# Reading the interface between a nanobody and a DWNN domain

A glutamate on one of the target's helices lay at the center of this binding site, facing the nanobody's CDR2 loop. The target was a DWNN domain-containing protein from the fish group Percomorphaceae, and the sequence used may be just one domain of it. All structures and binding effects described here were predicted by computation, and none was measured in a laboratory.

Target sequence: MAHIHYKFASKRSPDTVIFDGPHITLQELKRLIMEREKLRSGDCDLQITNSQTKEEFTDGEGLIAKGSSVIVRRIPVVGARSSSNSKIRNMYVFSRSSHM

Starting nanobody (VHH, 119 residues): QVQLVESGGGLVQAGGTLKLSCAASGSISSLYVVAWYRQAPGKQRELVASISRLGFTRYADSVKGRFTISKDNAENTLYLRMNSLKPEDTAVYYCKAVGSVNDEPVDYWGQGTQVTVSS

Numbering runs sequentially along each chain and follows no antibody scheme. On the target, that glutamate was E28, in a helix with Q27, R31, L32 and E35. Strands supplied F19, H23, I24, T25 and L63, while loops supplied D20 to P22, D59, E61 and G62.

Each variant carried one or more replacements in the nanobody and was compared with the current lead, meaning the best design up to that point.

## CDR1 and CDR2 against the strands and helix

The replacement Y32L, in CDR1, was predicted to destabilize the complex. Tyrosine had rested against target P22, H23 and L63, whereas the leucine variant could not be placed reliably. Leucine is hydrophobic too, but probably could not cover this patch as a broad, flat ring does.

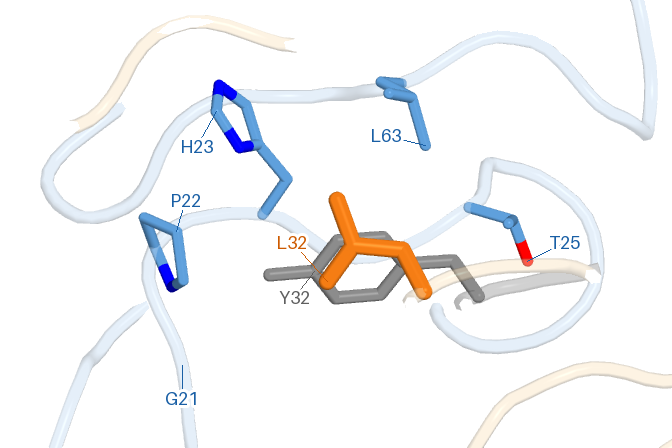
Y32L near target P22, H23 and L63, with the old side chain in gray, the new one in orange and target residues in blue. In every panel, a dashed line is a polar contact in that particular model; the text goes by what most predictions agree on, which may be fewer bonds.

For predicted binding, S52N in CDR2 was strongly detrimental. The small serine had sat against target E28 and hydrogen-bonded to it. Asparagine can also donate hydrogen bonds, yet no dependable binding mode emerged, perhaps because its larger amide did not fit so close to the helix.

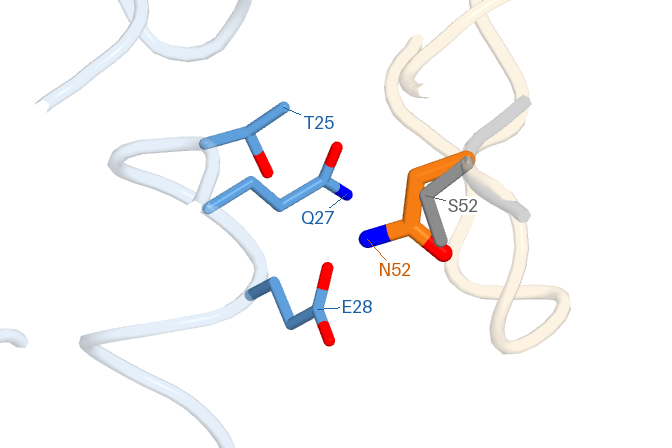
S52N beside target T25, Q27 and E28.

Relative to the current lead, R53Y in CDR2 was expected to bind far worse. Arginine had hydrogen-bonded to the backbone of target D20, while its own backbone bonded to E28. The tyrosine variant's position was uncertain. A rigid ring plausibly could not reproduce the reach and hydrogen bonding of arginine's long, flexible side chain.

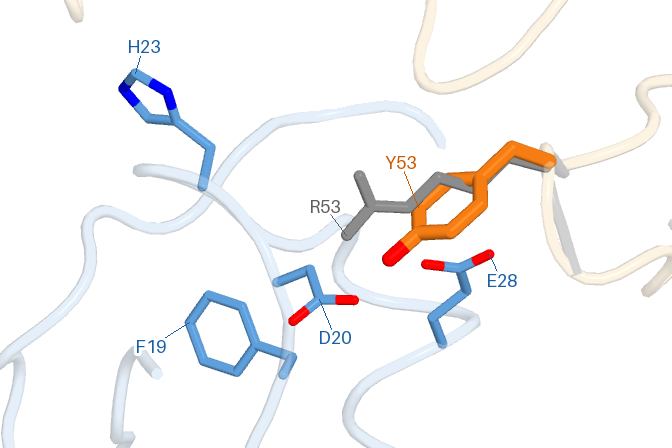
R53Y laid onto the earlier design's pose, near target F19, D20, H23 and E28.

After V33R, R53H and S100I, one in each CDR, the nanobody was predicted to hold the target much more loosely. Its V33 had lain against target T25 and E61, R53 had bonded to D20 and E28, and S100 had only grazed P22 and H23. The variant had no trustworthy pose. Losing R53 may have contributed, but the effects of the replacements could not be separated.

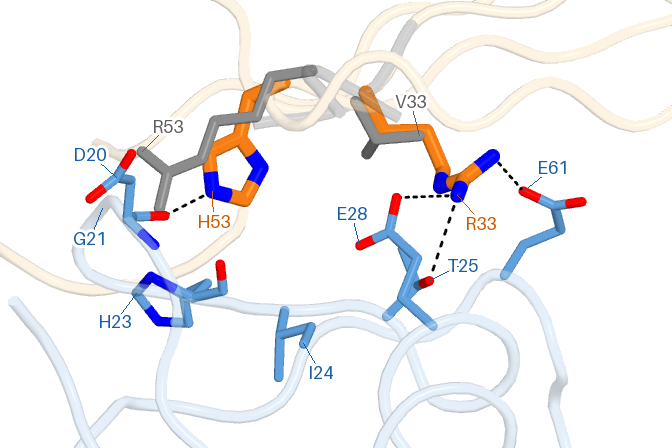
V33R and R53H among target D20, H23, T25, E28 and E61.

With L54G in CDR2, computed affinity declined. Leucine had touched target E28 with its side chain and hydrogen-bonded to it through its backbone, but the glycine variant's contacts could not be established. Glycine retains the backbone groups, so lost packing or a floppier loop is the likelier explanation. The starting design remained the current lead.

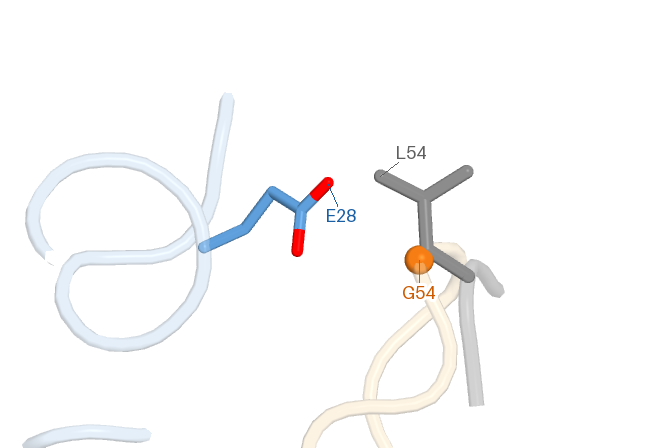
L54G next to target E28.

## The acidic loop and the face of the helix

The next variant combined V33L in CDR1 with E104R and D107R in CDR3, and it was predicted to be a tighter binder. Neither acidic residue had made steady contact with the target. Now R107 formed salt bridges with target D59 and E61, while R104 merely brushed L63. At binder position 33, leucine kept valine's contact with E61 but not that with T25.

The pose also shifted. Binder K96 gained a salt bridge with E61, L54 reached target I24, and F56 reached target L32, while binder L47 and S50 let go of E61. Trading negative for positive charge opposite an acidic loop is a plausible source of the gain, although this variant isolated no single replacement. All three were carried forward.

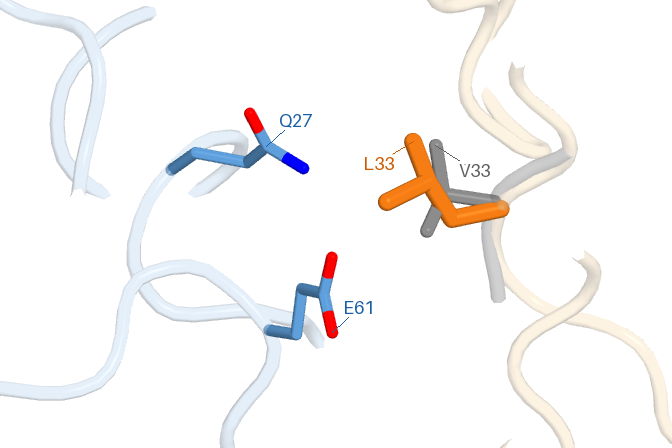
V33L near target Q27 and E61, with the old binder laid onto the new pose.

F56V, in CDR2, was predicted to destabilize the complex severely. Phenylalanine had lain across target E28, R31 and L32, and with valine the nanobody found no clear placement. A ring can cover both a leucine and the aliphatic stems of charged residues, a span probably beyond the short valine.

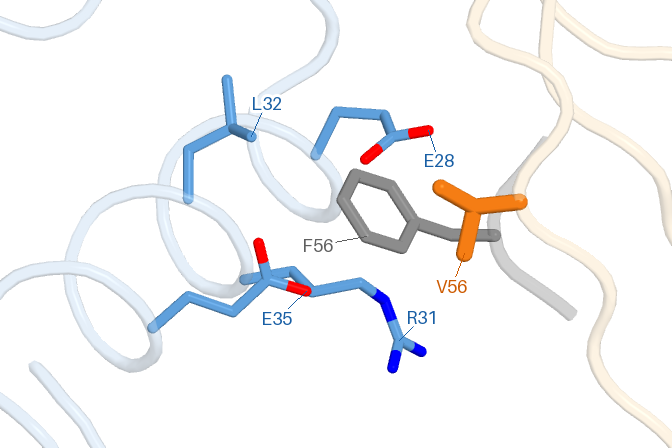
F56V facing target E28, R31, L32 and E35.

At the same position, F56Q was also highly detrimental to modelled binding. The ring's contacts with target E28, R31 and L32 again gave way to an uncertain pose. Glutamine is longer than valine and might have suited the charged neighbors, so the result suggested a need for a flat, nonpolar surface.

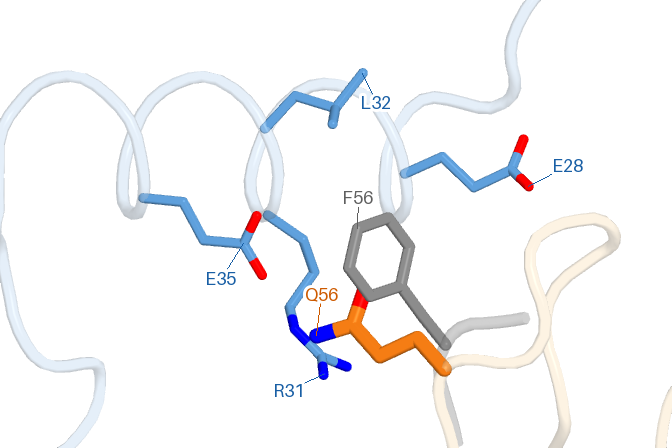
F56Q laid onto the earlier design's pose, facing target E28, R31, L32 and E35.

Compared with the current lead, R107F in CDR3 was expected to bind much worse. Arginine had paired with target D59 and E61, whereas the phenylalanine variant could not be positioned with confidence. An uncharged ring cannot form salt bridges, which likely accounted for the loss.

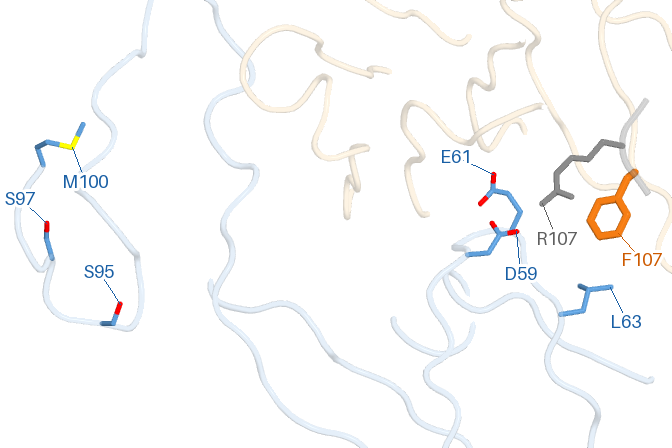
R107F near target D59, E61 and L63.

## CDR1 and CDR3 around target H23, L63 and the acidic loop

After Y32T, the nanobody's predicted grip was far looser. In the current lead, this tyrosine hydrogen-bonded to target H23 and rested on H23 and L63. Threonine, which yielded no reliable pose, keeps a hydroxyl but holds it close to the backbone. Together with the leucine result, this suggested that the site needed the ring's size and reach.

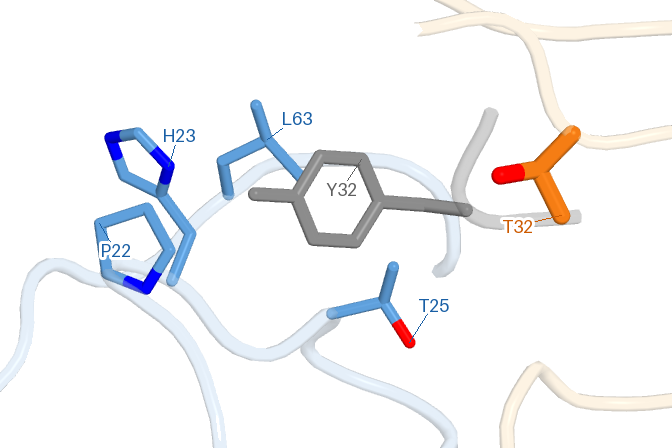
Y32T laid onto the earlier design's pose, near target P22, H23, T25 and L63.

With R107I, computed affinity fell steeply. Isoleucine could not preserve the salt bridges to target D59 and E61, and the variant's placement was unresolved. An aromatic and an aliphatic side chain had now both fared poorly here, pointing to positive charge as the useful property.

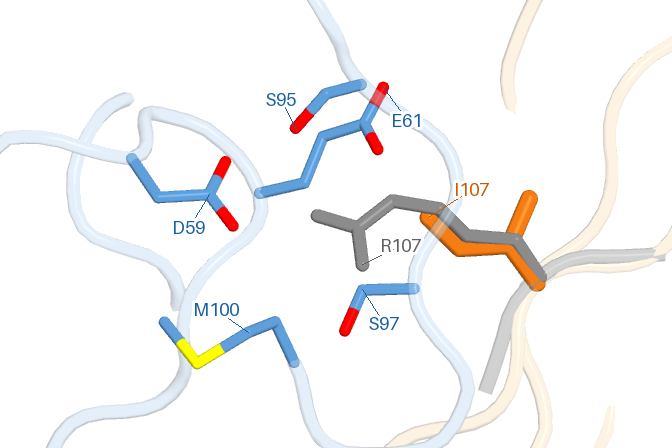
R107I laid onto the earlier design's pose, near target D59 and E61.

P105R, in CDR3, gave what was predicted to be a much looser binder. Proline had nestled against target L63, and no convincing pose was found with arginine. Despite the acidic loop nearby, extra positive charge did not help at this position. The replacement may have removed both a compact nonpolar contact and a restraint on the shape of CDR3.

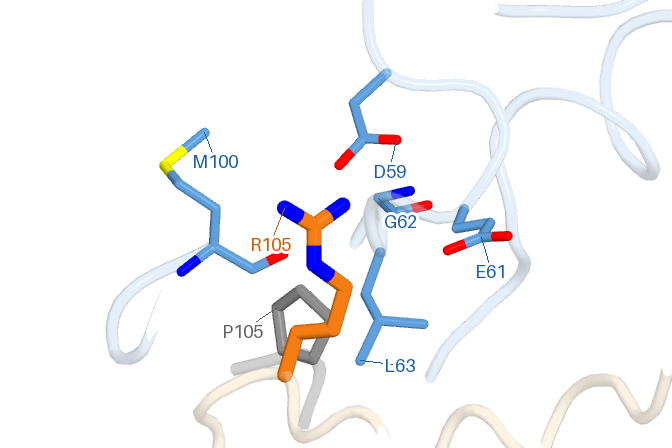
P105R laid onto the earlier design's pose, near target D59, E61, G62 and L63.

S100A, also in CDR3, was predicted to stabilize the complex. Serine and alanine alike made only glancing contact with target H23 and L63, so the contacts did not explain the gain. Shedding a hydroxyl that lacked a target partner may have helped. This variant became the current lead.

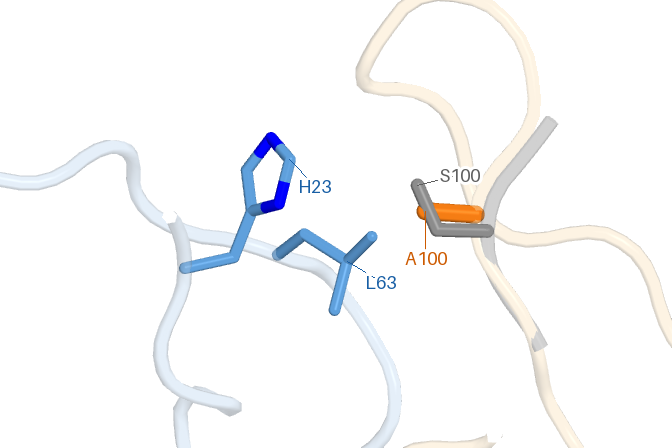
S100A beside target H23 and L63.

## The rim and the center of the site

For predicted binding, L31F in the nanobody's CDR1 was beneficial, and it was kept. Neither leucine nor phenylalanine touched the target consistently. Any benefit was presumably indirect, perhaps through the conformation of the loop carrying Y32.

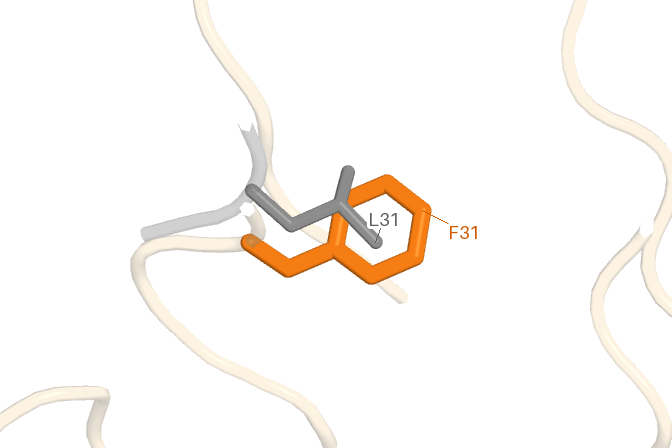
L31F, with no target residue close enough to be drawn.

Relative to the current lead, F56W was expected to bind worse, though the penalty was milder than for valine or glutamine. Tryptophan kept the contact with target R31 and reached E35, along with S95 and R96 near the target's C-terminus. However, it left target E28 and L32, and binder L54 lost touch with I24. The larger ring apparently preserved a binding mode but fitted the helix less well, so phenylalanine stayed.

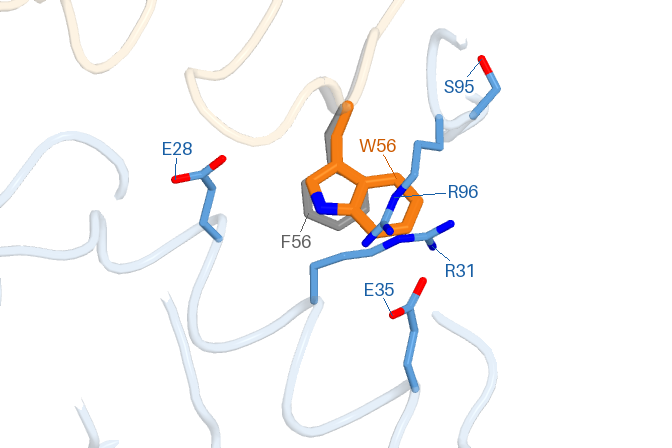
F56W near target E28, R31, E35, S95 and R96, with the old binder laid onto the new pose.

After R53S in CDR2, together with D103S and R107Y in CDR3, the modelled hold on the target was far weaker. Binder R53 had hydrogen-bonded to target D20, H23 and E28, D103 had touched and bonded to H23, and R107 had paired with D59 and E61. The variant had no credible placement. Earlier single replacements made both arginines likely contributors, while the cost of D103S alone remained unknown.

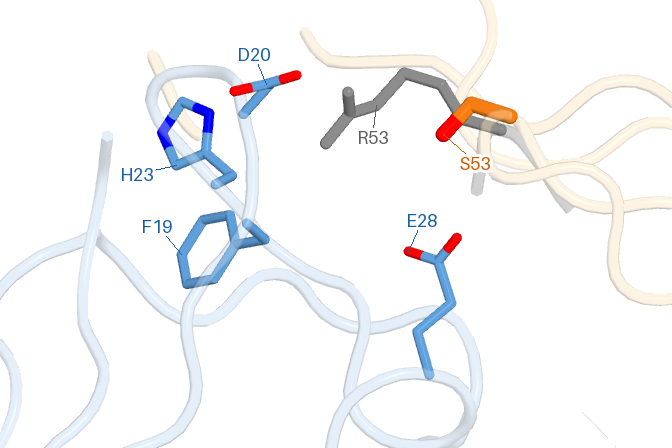
R53S laid onto the earlier design's pose, near target F19, D20, H23 and E28.

With G99V in CDR3, computed affinity improved, and the variant became the current lead. Neither residue made lasting contact with the target, so the contacts offered no explanation. Valine permits fewer backbone conformations than glycine and may have steadied the loop.

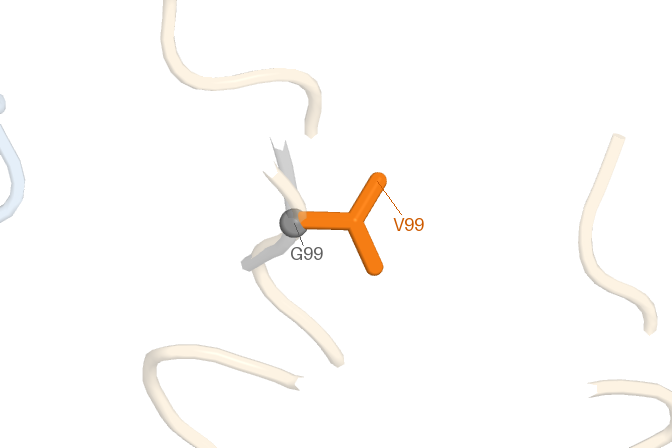
G99V, which has no target residue near enough to show.

R104E, which restored the starting residue in CDR3, gave a binder predicted to be about as tight as the current lead. The pose shifted, but glutamate, like arginine, only skimmed target L63. Tolerance of a charge reversal suggested that E104R had added little to the earlier triple replacement. The current lead, with R104, was retained.

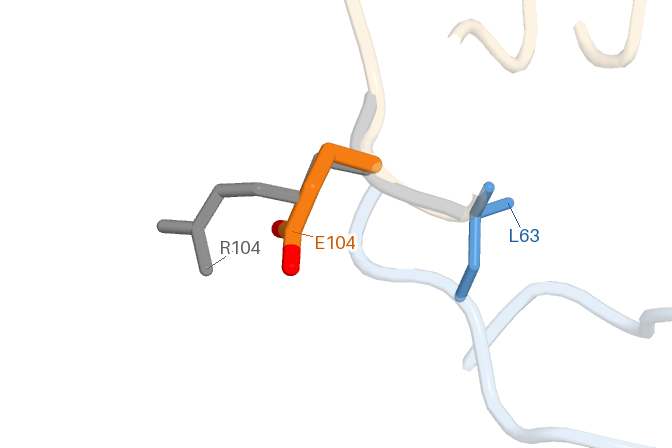
R104E near target L63.

## The assembled interface

The best design overall carried L31F, V33L, G99V, S100A, E104R and D107R. It was predicted to bind far better than the starting nanobody, and its interface was modelled with confidence.

Final nanobody: QVQLVESGGGLVQAGGTLKLSCAASGSISSFYLVAWYRQAPGKQRELVASISRLGFTRYADSVKGRFTISKDNAENTLYLRMNSLKPEDTAVYYCKAVVAVNDRPVRYWGQGTQVTVSS

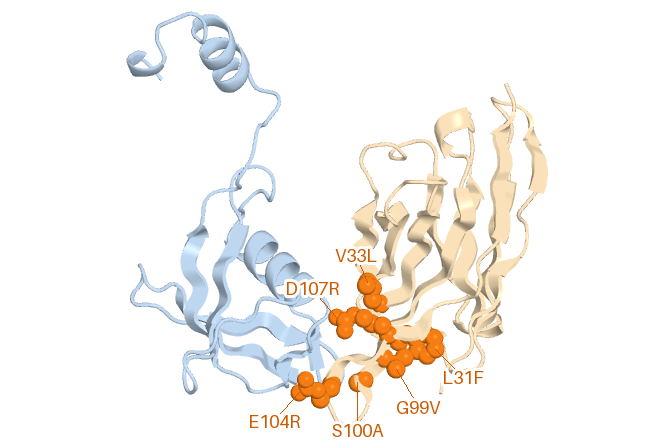
The whole final complex, with the target in pale blue, the binder in pale orange and side chains that differ from the start as orange spheres.

## What the target wants from a binder

Along the target's helix, the predictions favored the original CDR2. Small, polar S52 and the backbones of R53 and L54 hydrogen-bonded to target E28, while the long R53 also reached D20 and H23. Hydrophobic L54 covered target F19, I24 and E28. Phenylalanine was the best fit tried at binder position 56, lying across target E28, R31, L32 and E35.

Around target H23 and L63, the predictions favored a tyrosine ring at binder position 32 and a compact proline at 105, with D103 adding a hydrogen bond to H23. At the acidic loop they favored positive charge in specific places: binder R107 paired with D59 and E61, supported by K96 at E61, whereas charge at 104 mattered little. Binder F31, V99 and A100 were also preferred, despite little or no target contact.

The predictions argued against enlarging S52, stripping L54 of its side chain, putting a smaller, polar or bulkier residue in place of F56, or giving up Y32, R53 or P105. They also disfavored uncharged residues at binder position 107, opposite the target's pair of carboxylates.